# A minibinder interface on a pathogenicity island protein

A tyrosine projects from a β-strand of the target, a pathogenicity island protein, beside a glycine and a pair of isoleucines. The starting design, an 88-residue minibinder, lays its first strand across this patch and its second helix along a neighboring surface.

Target sequence: MQAVKEDYNLDEQAQRIGLITGISNEIYYCSISYLSTVYLEYIDNTWTAWRESYIPKLNKRTSYKVIATGSFELVLARLKNYLNYIKRSK

Starting binder: MLEELLRLLDQLKEAFEKGDFERVKQVIYELNILLHETGVDKKLQLHVFIRHGRIILAAVYPDGSQVRASKPSEFEFFKETVVTVFQQ

All structures and outcomes here come from computation, not from experiment. Each step edits the baseline, meaning the best binder so far.

## The strand patch around target Tyr29

Step 1. Under K25N/Q45N/F49H, predicted affinity for the target goes down. Binder Lys25 forms a salt bridge with target Glu52, where Asn25 offers only a hydrogen bond. His49 keeps the contacts of Phe49 with target Gly22, Ile23 and Ile27 but loses target Tyr29, and Asn45 gives up a faint contact with target Ser31. Either the lost charge pair or a polar ring on a hydrophobic patch could be responsible. The edits are dropped.

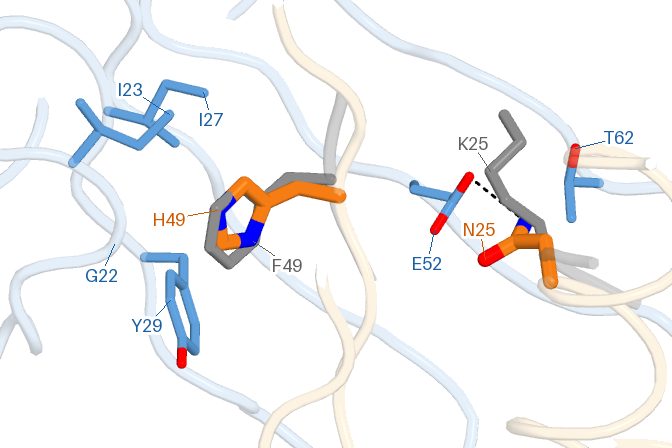
F49H and K25N near target Ile23, Ile27, Tyr29 and Glu52, with old side chains in gray, new ones in orange and target residues in blue. In every panel, a dashed line is a polar contact in that particular model; only those that persist from model to model count as bonds in the text.

Step 2. The F49L variant is predicted to bind more strongly than the baseline, and replaces it. Binder Leu49 still rests on target Gly22 and Tyr29 but no longer reaches Ile23 or Ile27. The position stays hydrophobic, though its smaller footprint does not explain the gain.

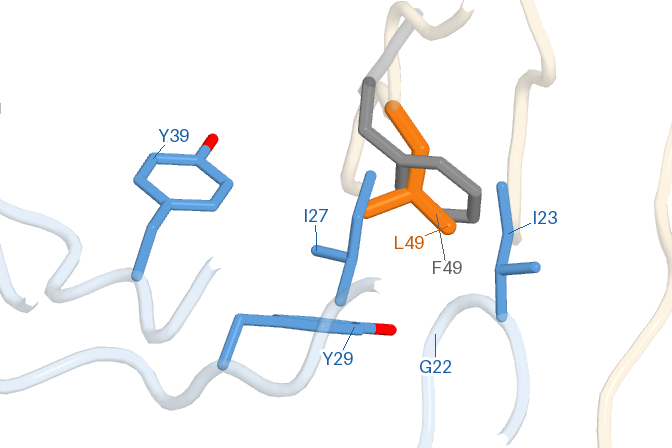
F49L beside target Gly22, Ile23, Ile27 and Tyr29.

## The helix face and the strand beside it

Step 3. The Y29W/L49F edit compromises modelled affinity and is not kept. Binder Tyr29 hydrogen-bonds to target Thr37 and Glu52. Trp29, lacking the hydroxyl, loses those bonds and lies against target Leu35, Ser36 and Tyr54. Phe49 regains the target isoleucines, but this undoes the gain of step 2 and may account for the decline.

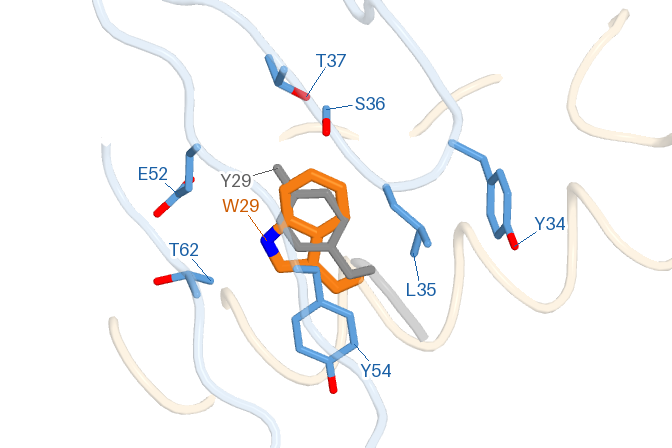
Y29W among target Leu35, Ser36, Thr37, Glu52 and Tyr54.

Step 4. Under Y29W/R51K, computed affinity goes up, and both edits enter the baseline. Binder Trp29 now covers target Glu52 as well as Leu35, Ser36 and Tyr54. Lys51 loses the arginine's salt bridge to target Glu26 but retains the one to Glu41 and the hydrogen bond to the Tyr42 backbone, while binder His52 picks up a hydrogen bond to Glu26. The broad indole or the rearranged polar contacts may help, but neither is tested alone.

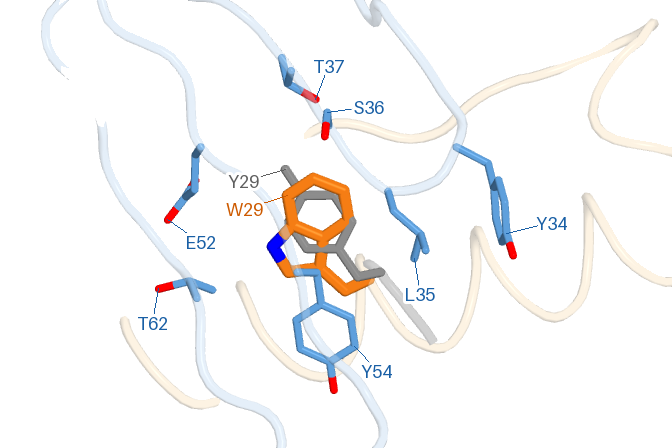
Y29W with target Leu35, Ser36, Glu52 and Tyr54.

Step 5. The K25Y/H36S/L49Q variant is expected to bind far less strongly than the baseline and is discarded. It cannot be placed reliably on the target, so its contacts are unknown. The edits remove the binder's charged partner for target Glu52, a ring that lies on target Tyr34, and hydrophobic cover for target Gly22 and Tyr29. Any of these losses could matter.

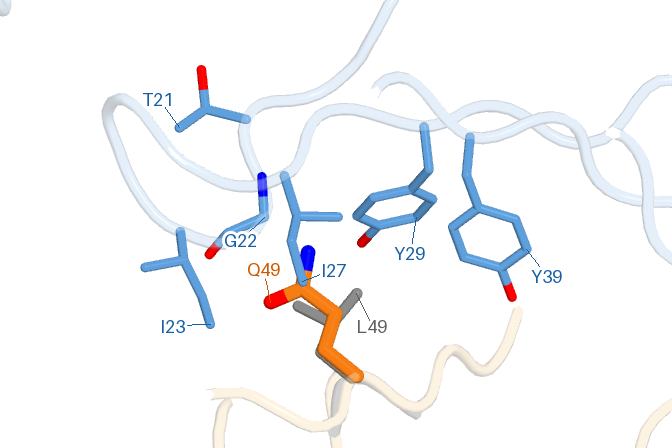
L49Q, with the variant laid onto the earlier design's pose, near target Gly22, Ile23, Ile27 and Tyr29.

Step 6. The D41R/K51H/V60F edit severely compromises predicted affinity, so the baseline stands. Binder Arg41 adds hydrogen bonds to target Ser31 and the Ser33 backbone, and Phe60 settles on target Ile20. His51, however, bonds to target Glu26 while losing Glu41 and the Tyr42 backbone. A short, mostly neutral histidine is plausibly a poor substitute for lysine at this acidic spot, although the other edits may contribute.

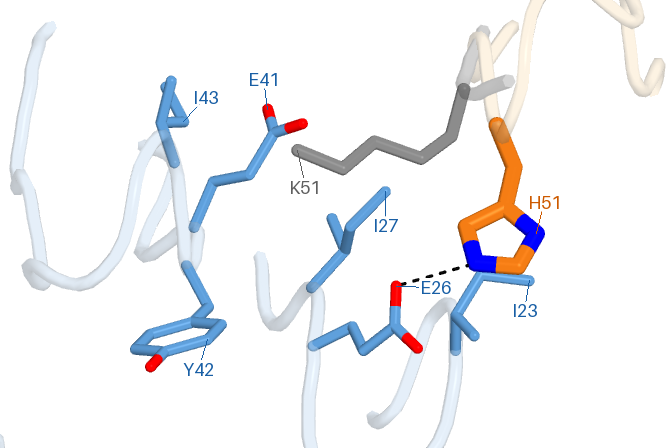
K51H facing target Ile23, Glu26, Glu41 and Tyr42.

## The surface between target Ile20 and Thr37

Step 7. Under N32K/H47F, modelled affinity falls sharply, and the variant is set aside. In the baseline, binder His47 lies on target Tyr29 and hydrogen-bonds to Ser31, while binder Asn32 only grazes target Tyr34. Phenylalanine cannot make that bond, but with no trustworthy structure for the variant complex, the cause is uncertain.

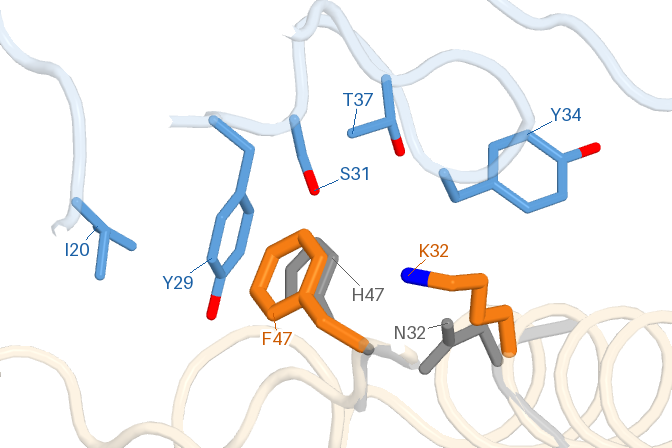
H47F and N32K, with the variant laid onto the earlier design's pose, near target Ile20, Tyr29, Ser31 and Tyr34.

Step 8. The N32K/H47F/L49F variant is predicted to bind more strongly than the baseline, and all three edits are carried forward. Binder Phe47 gives up the histidine's hydrogen bond but spreads over target Ile20, Tyr29, Cys30 and Thr37. Phe49 meets target Ile23, Ile27 and Tyr29, the backbone of binder Val48 bonds to target Tyr39, and Lys32 makes only light contact.

This variant differs from that of step 7 only by L49F, so that edit makes the difference, even though leucine is preferred in step 2. The best residue at binder position 49 appears to depend on its neighbors, perhaps because the two phenylalanines seat the strand together.

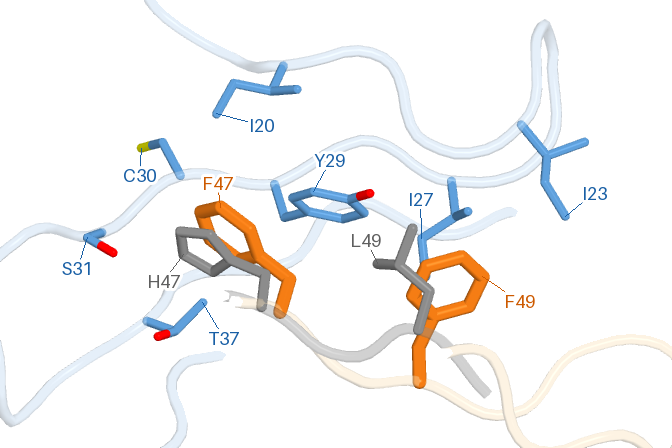
H47F and L49F over target Ile20, Ile23, Ile27, Tyr29, Cys30 and Thr37.

## The helix near target Tyr34 and Tyr54

Step 9. The Q26M/R68Q edit boosts computed affinity and joins the baseline. Binder Gln26 only brushes target Tyr54 and Lys60, whereas the flexible, nonpolar Met26 sits against both. Gln68 preserves the arginine's hydrogen bond to the target Gly22 backbone, and binder Gln66 gains one to target Tyr29. Closer packing at position 26 is a reasonable explanation, but the edits are not separated.

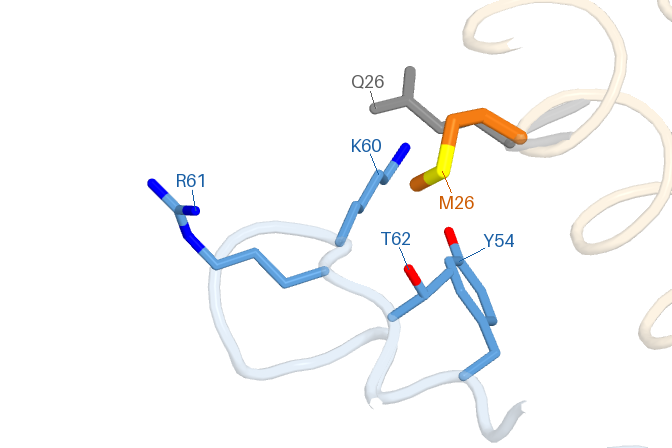
Q26M next to target Tyr54 and Lys60.

Step 10. Under W29F/K32R/H52S, predicted affinity goes down, and the baseline is unchanged. Binder Phe29 keeps target Leu35 and Tyr54 and gains Thr62, but leaves Ser36 and Glu52. Ser52 loses the histidine's bond to target Glu26. Arg32 forms hydrogen bonds to target Ser31, Thr37 and the backbone of Ser33 and Tyr34, which shows that added hydrogen bonds need not improve a design overall.

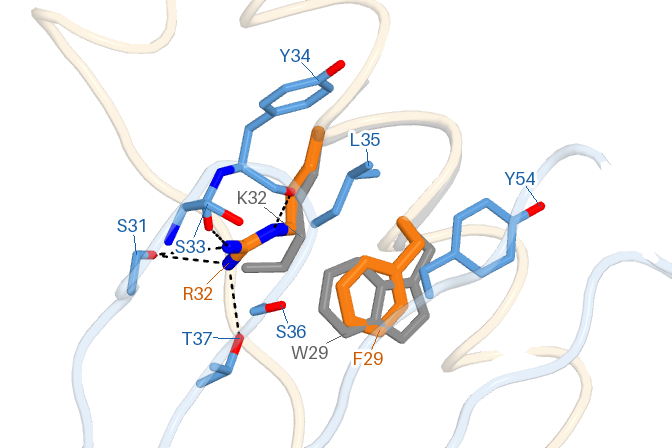
W29F and K32R alongside target Ser31, Tyr34, Leu35, Thr37 and Tyr54.

Step 11. The I33V/D41W variant is expected to bind about as strongly as the baseline and is not adopted. The shorter binder Val33 holds target Tyr34 and Tyr54 but lets go of Leu35 and Pro56. Trp41 leans on target Tyr34, which the aspartate hardly reaches. A loss and a gain may cancel, or both may be minor.

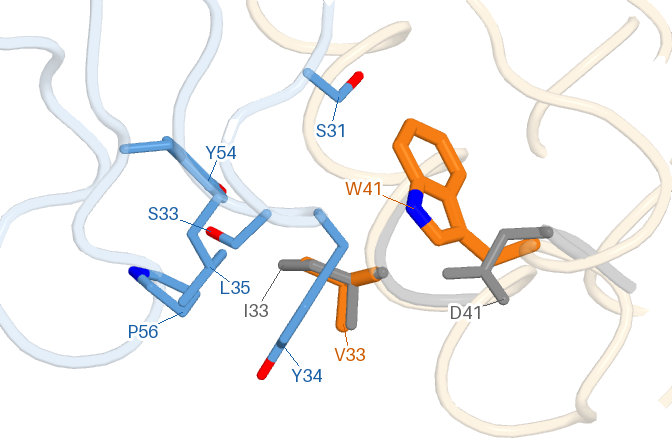
I33V and D41W around target Tyr34, Leu35, Tyr54 and Pro56.

## Aromatic contacts on strand and helix

Step 12. The F47Q/F49M edit heavily compromises modelled affinity and is dropped. Binder Gln47 stays on target Tyr29 and bonds to Tyr39, but loses Ile20, Cys30 and Thr37. Met49 loses target Ile23, and the backbone bond from binder Val48 to target Tyr39 disappears. Flexible chains seem to fill this surface less well than the pair of flat rings.

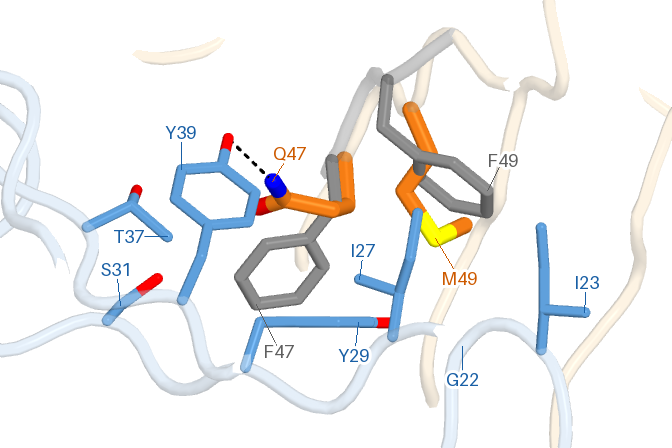
F47Q and F49M near target Ile23, Ile27, Tyr29, Thr37 and Tyr39.

Step 13. Under K32R/I33V/F49Y, computed affinity holds steady, and the baseline stays. Binder Arg32 makes the same hydrogen bonds as in step 10, and Val33 again loses target Leu35 and Pro56. Tyr49 keeps a ring on target Ile23, Ile27 and Tyr29, though not Gly22, suggesting that an added hydroxyl is tolerated in this combination.

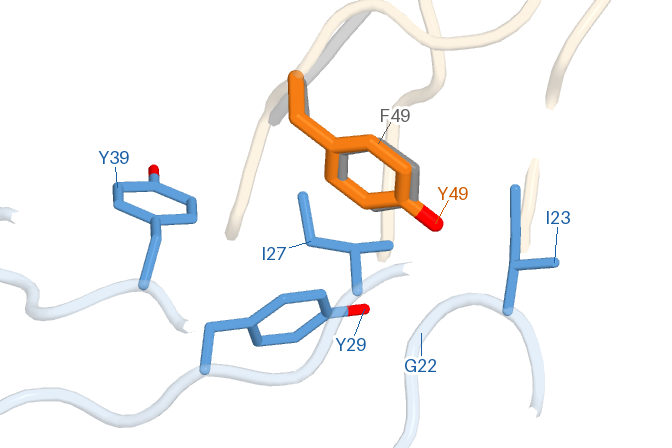
F49Y beside target Ile23, Ile27 and Tyr29.

Step 14. The M26S/W29Y variant is predicted to bind about as well as the baseline, which it does not replace. Binder Ser26 exchanges the methionine's packing for a hydrogen bond to the target Lys60 backbone. Binder Tyr29 recovers its bonds to target Thr37 and Glu52 while still covering Leu35 and Tyr54. On this partly polar surface, hydrogen bonding may be able to stand in for some nonpolar bulk.

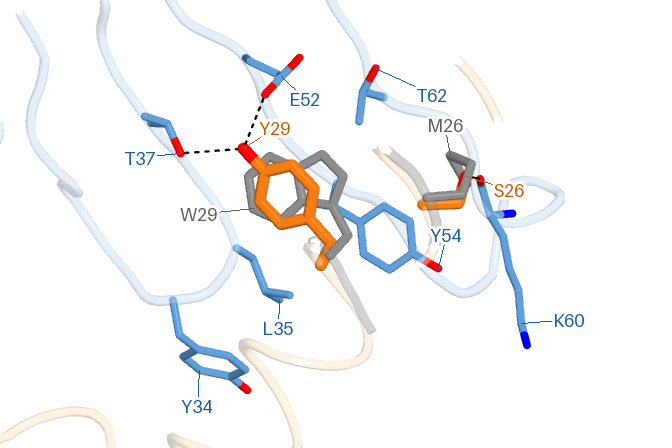
W29Y and M26S with target Leu35, Thr37, Glu52, Tyr54 and Lys60.

Step 15. The K32S/F49L/Q68S edit greatly reduces predicted affinity and is rejected. Binder Leu49 gains target Tyr39 but loses Ile23, and the neighboring Phe47 comes away from target Ile20 and Cys30. Ser68 no longer reaches the target Gly22 backbone, and Ser32 is marginal to the interface. The result fits the idea that Phe47 needs an aromatic partner at position 49, though the serines may share the blame.

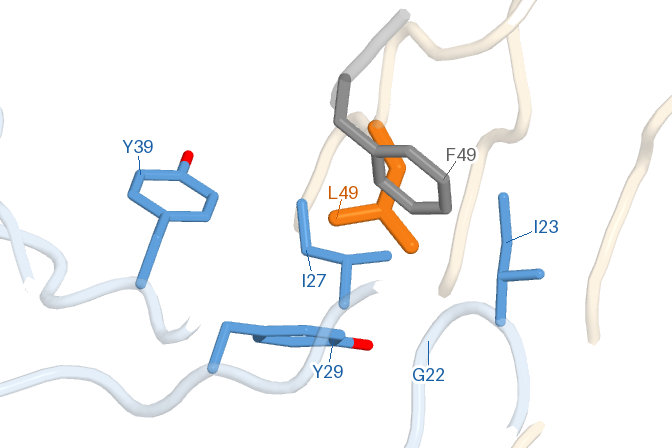
F49L among target Gly22, Ile23, Ile27, Tyr29 and Tyr39.

## The strand backbone and the periphery

Step 16. Under H36L/V48W, modelled affinity drops steeply, and neither edit is kept. The edited positions offer little explanation, since binder Leu36 still touches target Tyr34 and Trp48 retains the backbone bond to target Tyr39. Elsewhere, binder Glu30 loses target Tyr54 and binder Ile33 loses target Tyr34. One possibility is that the bulky tryptophan displaces the helix.

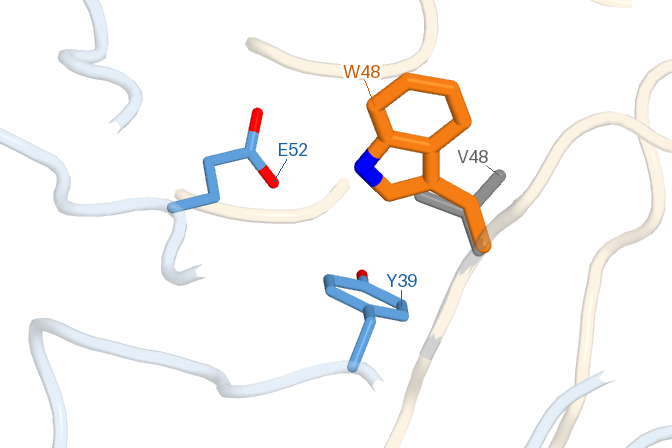
V48W near target Tyr39 and Glu52.

Step 17. The V83I variant is expected to bind about as strongly as the baseline and is not carried forward. Position 83 lies in the binder's third helix, where neither side chain makes lasting contact with the target.

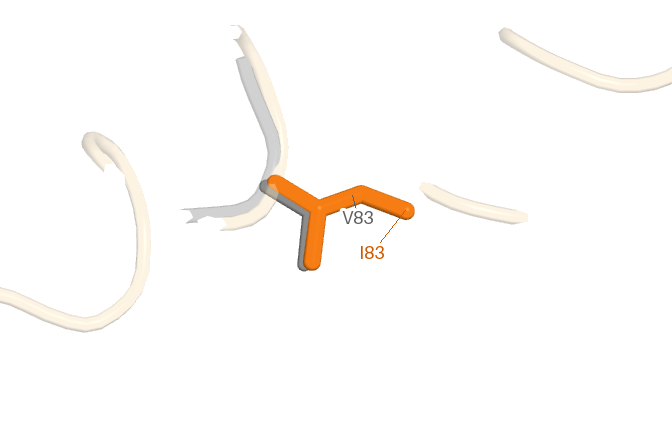
V83I, with no target residue close enough to be drawn.

## What the target asks of a binder

The best design is the baseline set in step 9, which is predicted to bind far more strongly than the start, with a confidently modelled interface. It carries Q26M/Y29W/N32K/H47F/R51K/R68Q, and position 49 is back to phenylalanine.

Final binder: MLEELLRLLDQLKEAFEKGDFERVKMVIWELKILLHETGVDKKLQLFVFIKHGRIILAAVYPDGSQVQASKPSEFEFFKETVVTVFQQ

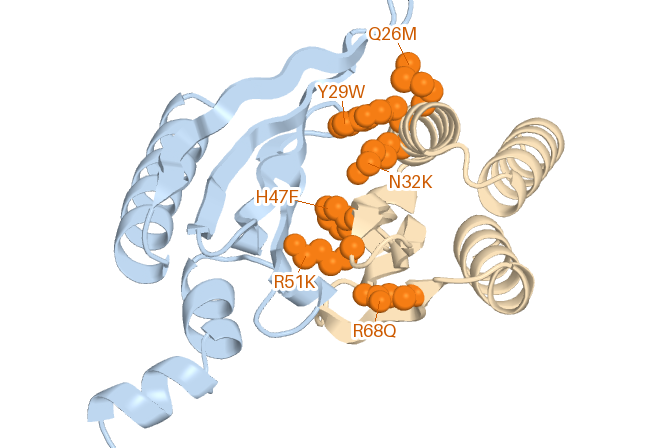
The whole final complex, with the target in pale blue, the binder in pale orange and side chains that differ from the start as orange spheres.

On the binder's first strand, the predictions favor aromatic rings at both 47 and 49, covering target Tyr29 and the nearby isoleucines. These positions are best chosen together, since Leu49 does well beside His47 but appears only in much weaker predicted binders beside Phe47. Val48 supplies a backbone bond to target Tyr39, and a long, positive side chain at 51 suits target Glu41. Binder His52 and Gln68 add hydrogen bonds to target Glu26 and the Gly22 backbone.

On the helix, the predictions favor a large aromatic at 29 over target Leu35 and Tyr54, either tryptophan with Met26 or tyrosine with Ser26. Around it sit Lys25 opposite target Glu52, Glu30 against target Tyr54, and a branched hydrophobic residue at 33 between target Tyr34 and Tyr54.

The changes to avoid are inferred from combined edits, so each is tentative: glutamine at 47 or 49, histidine at 49 or 51, loss of the positive charge at 25, and a bulky residue at 48 together with loss of His36.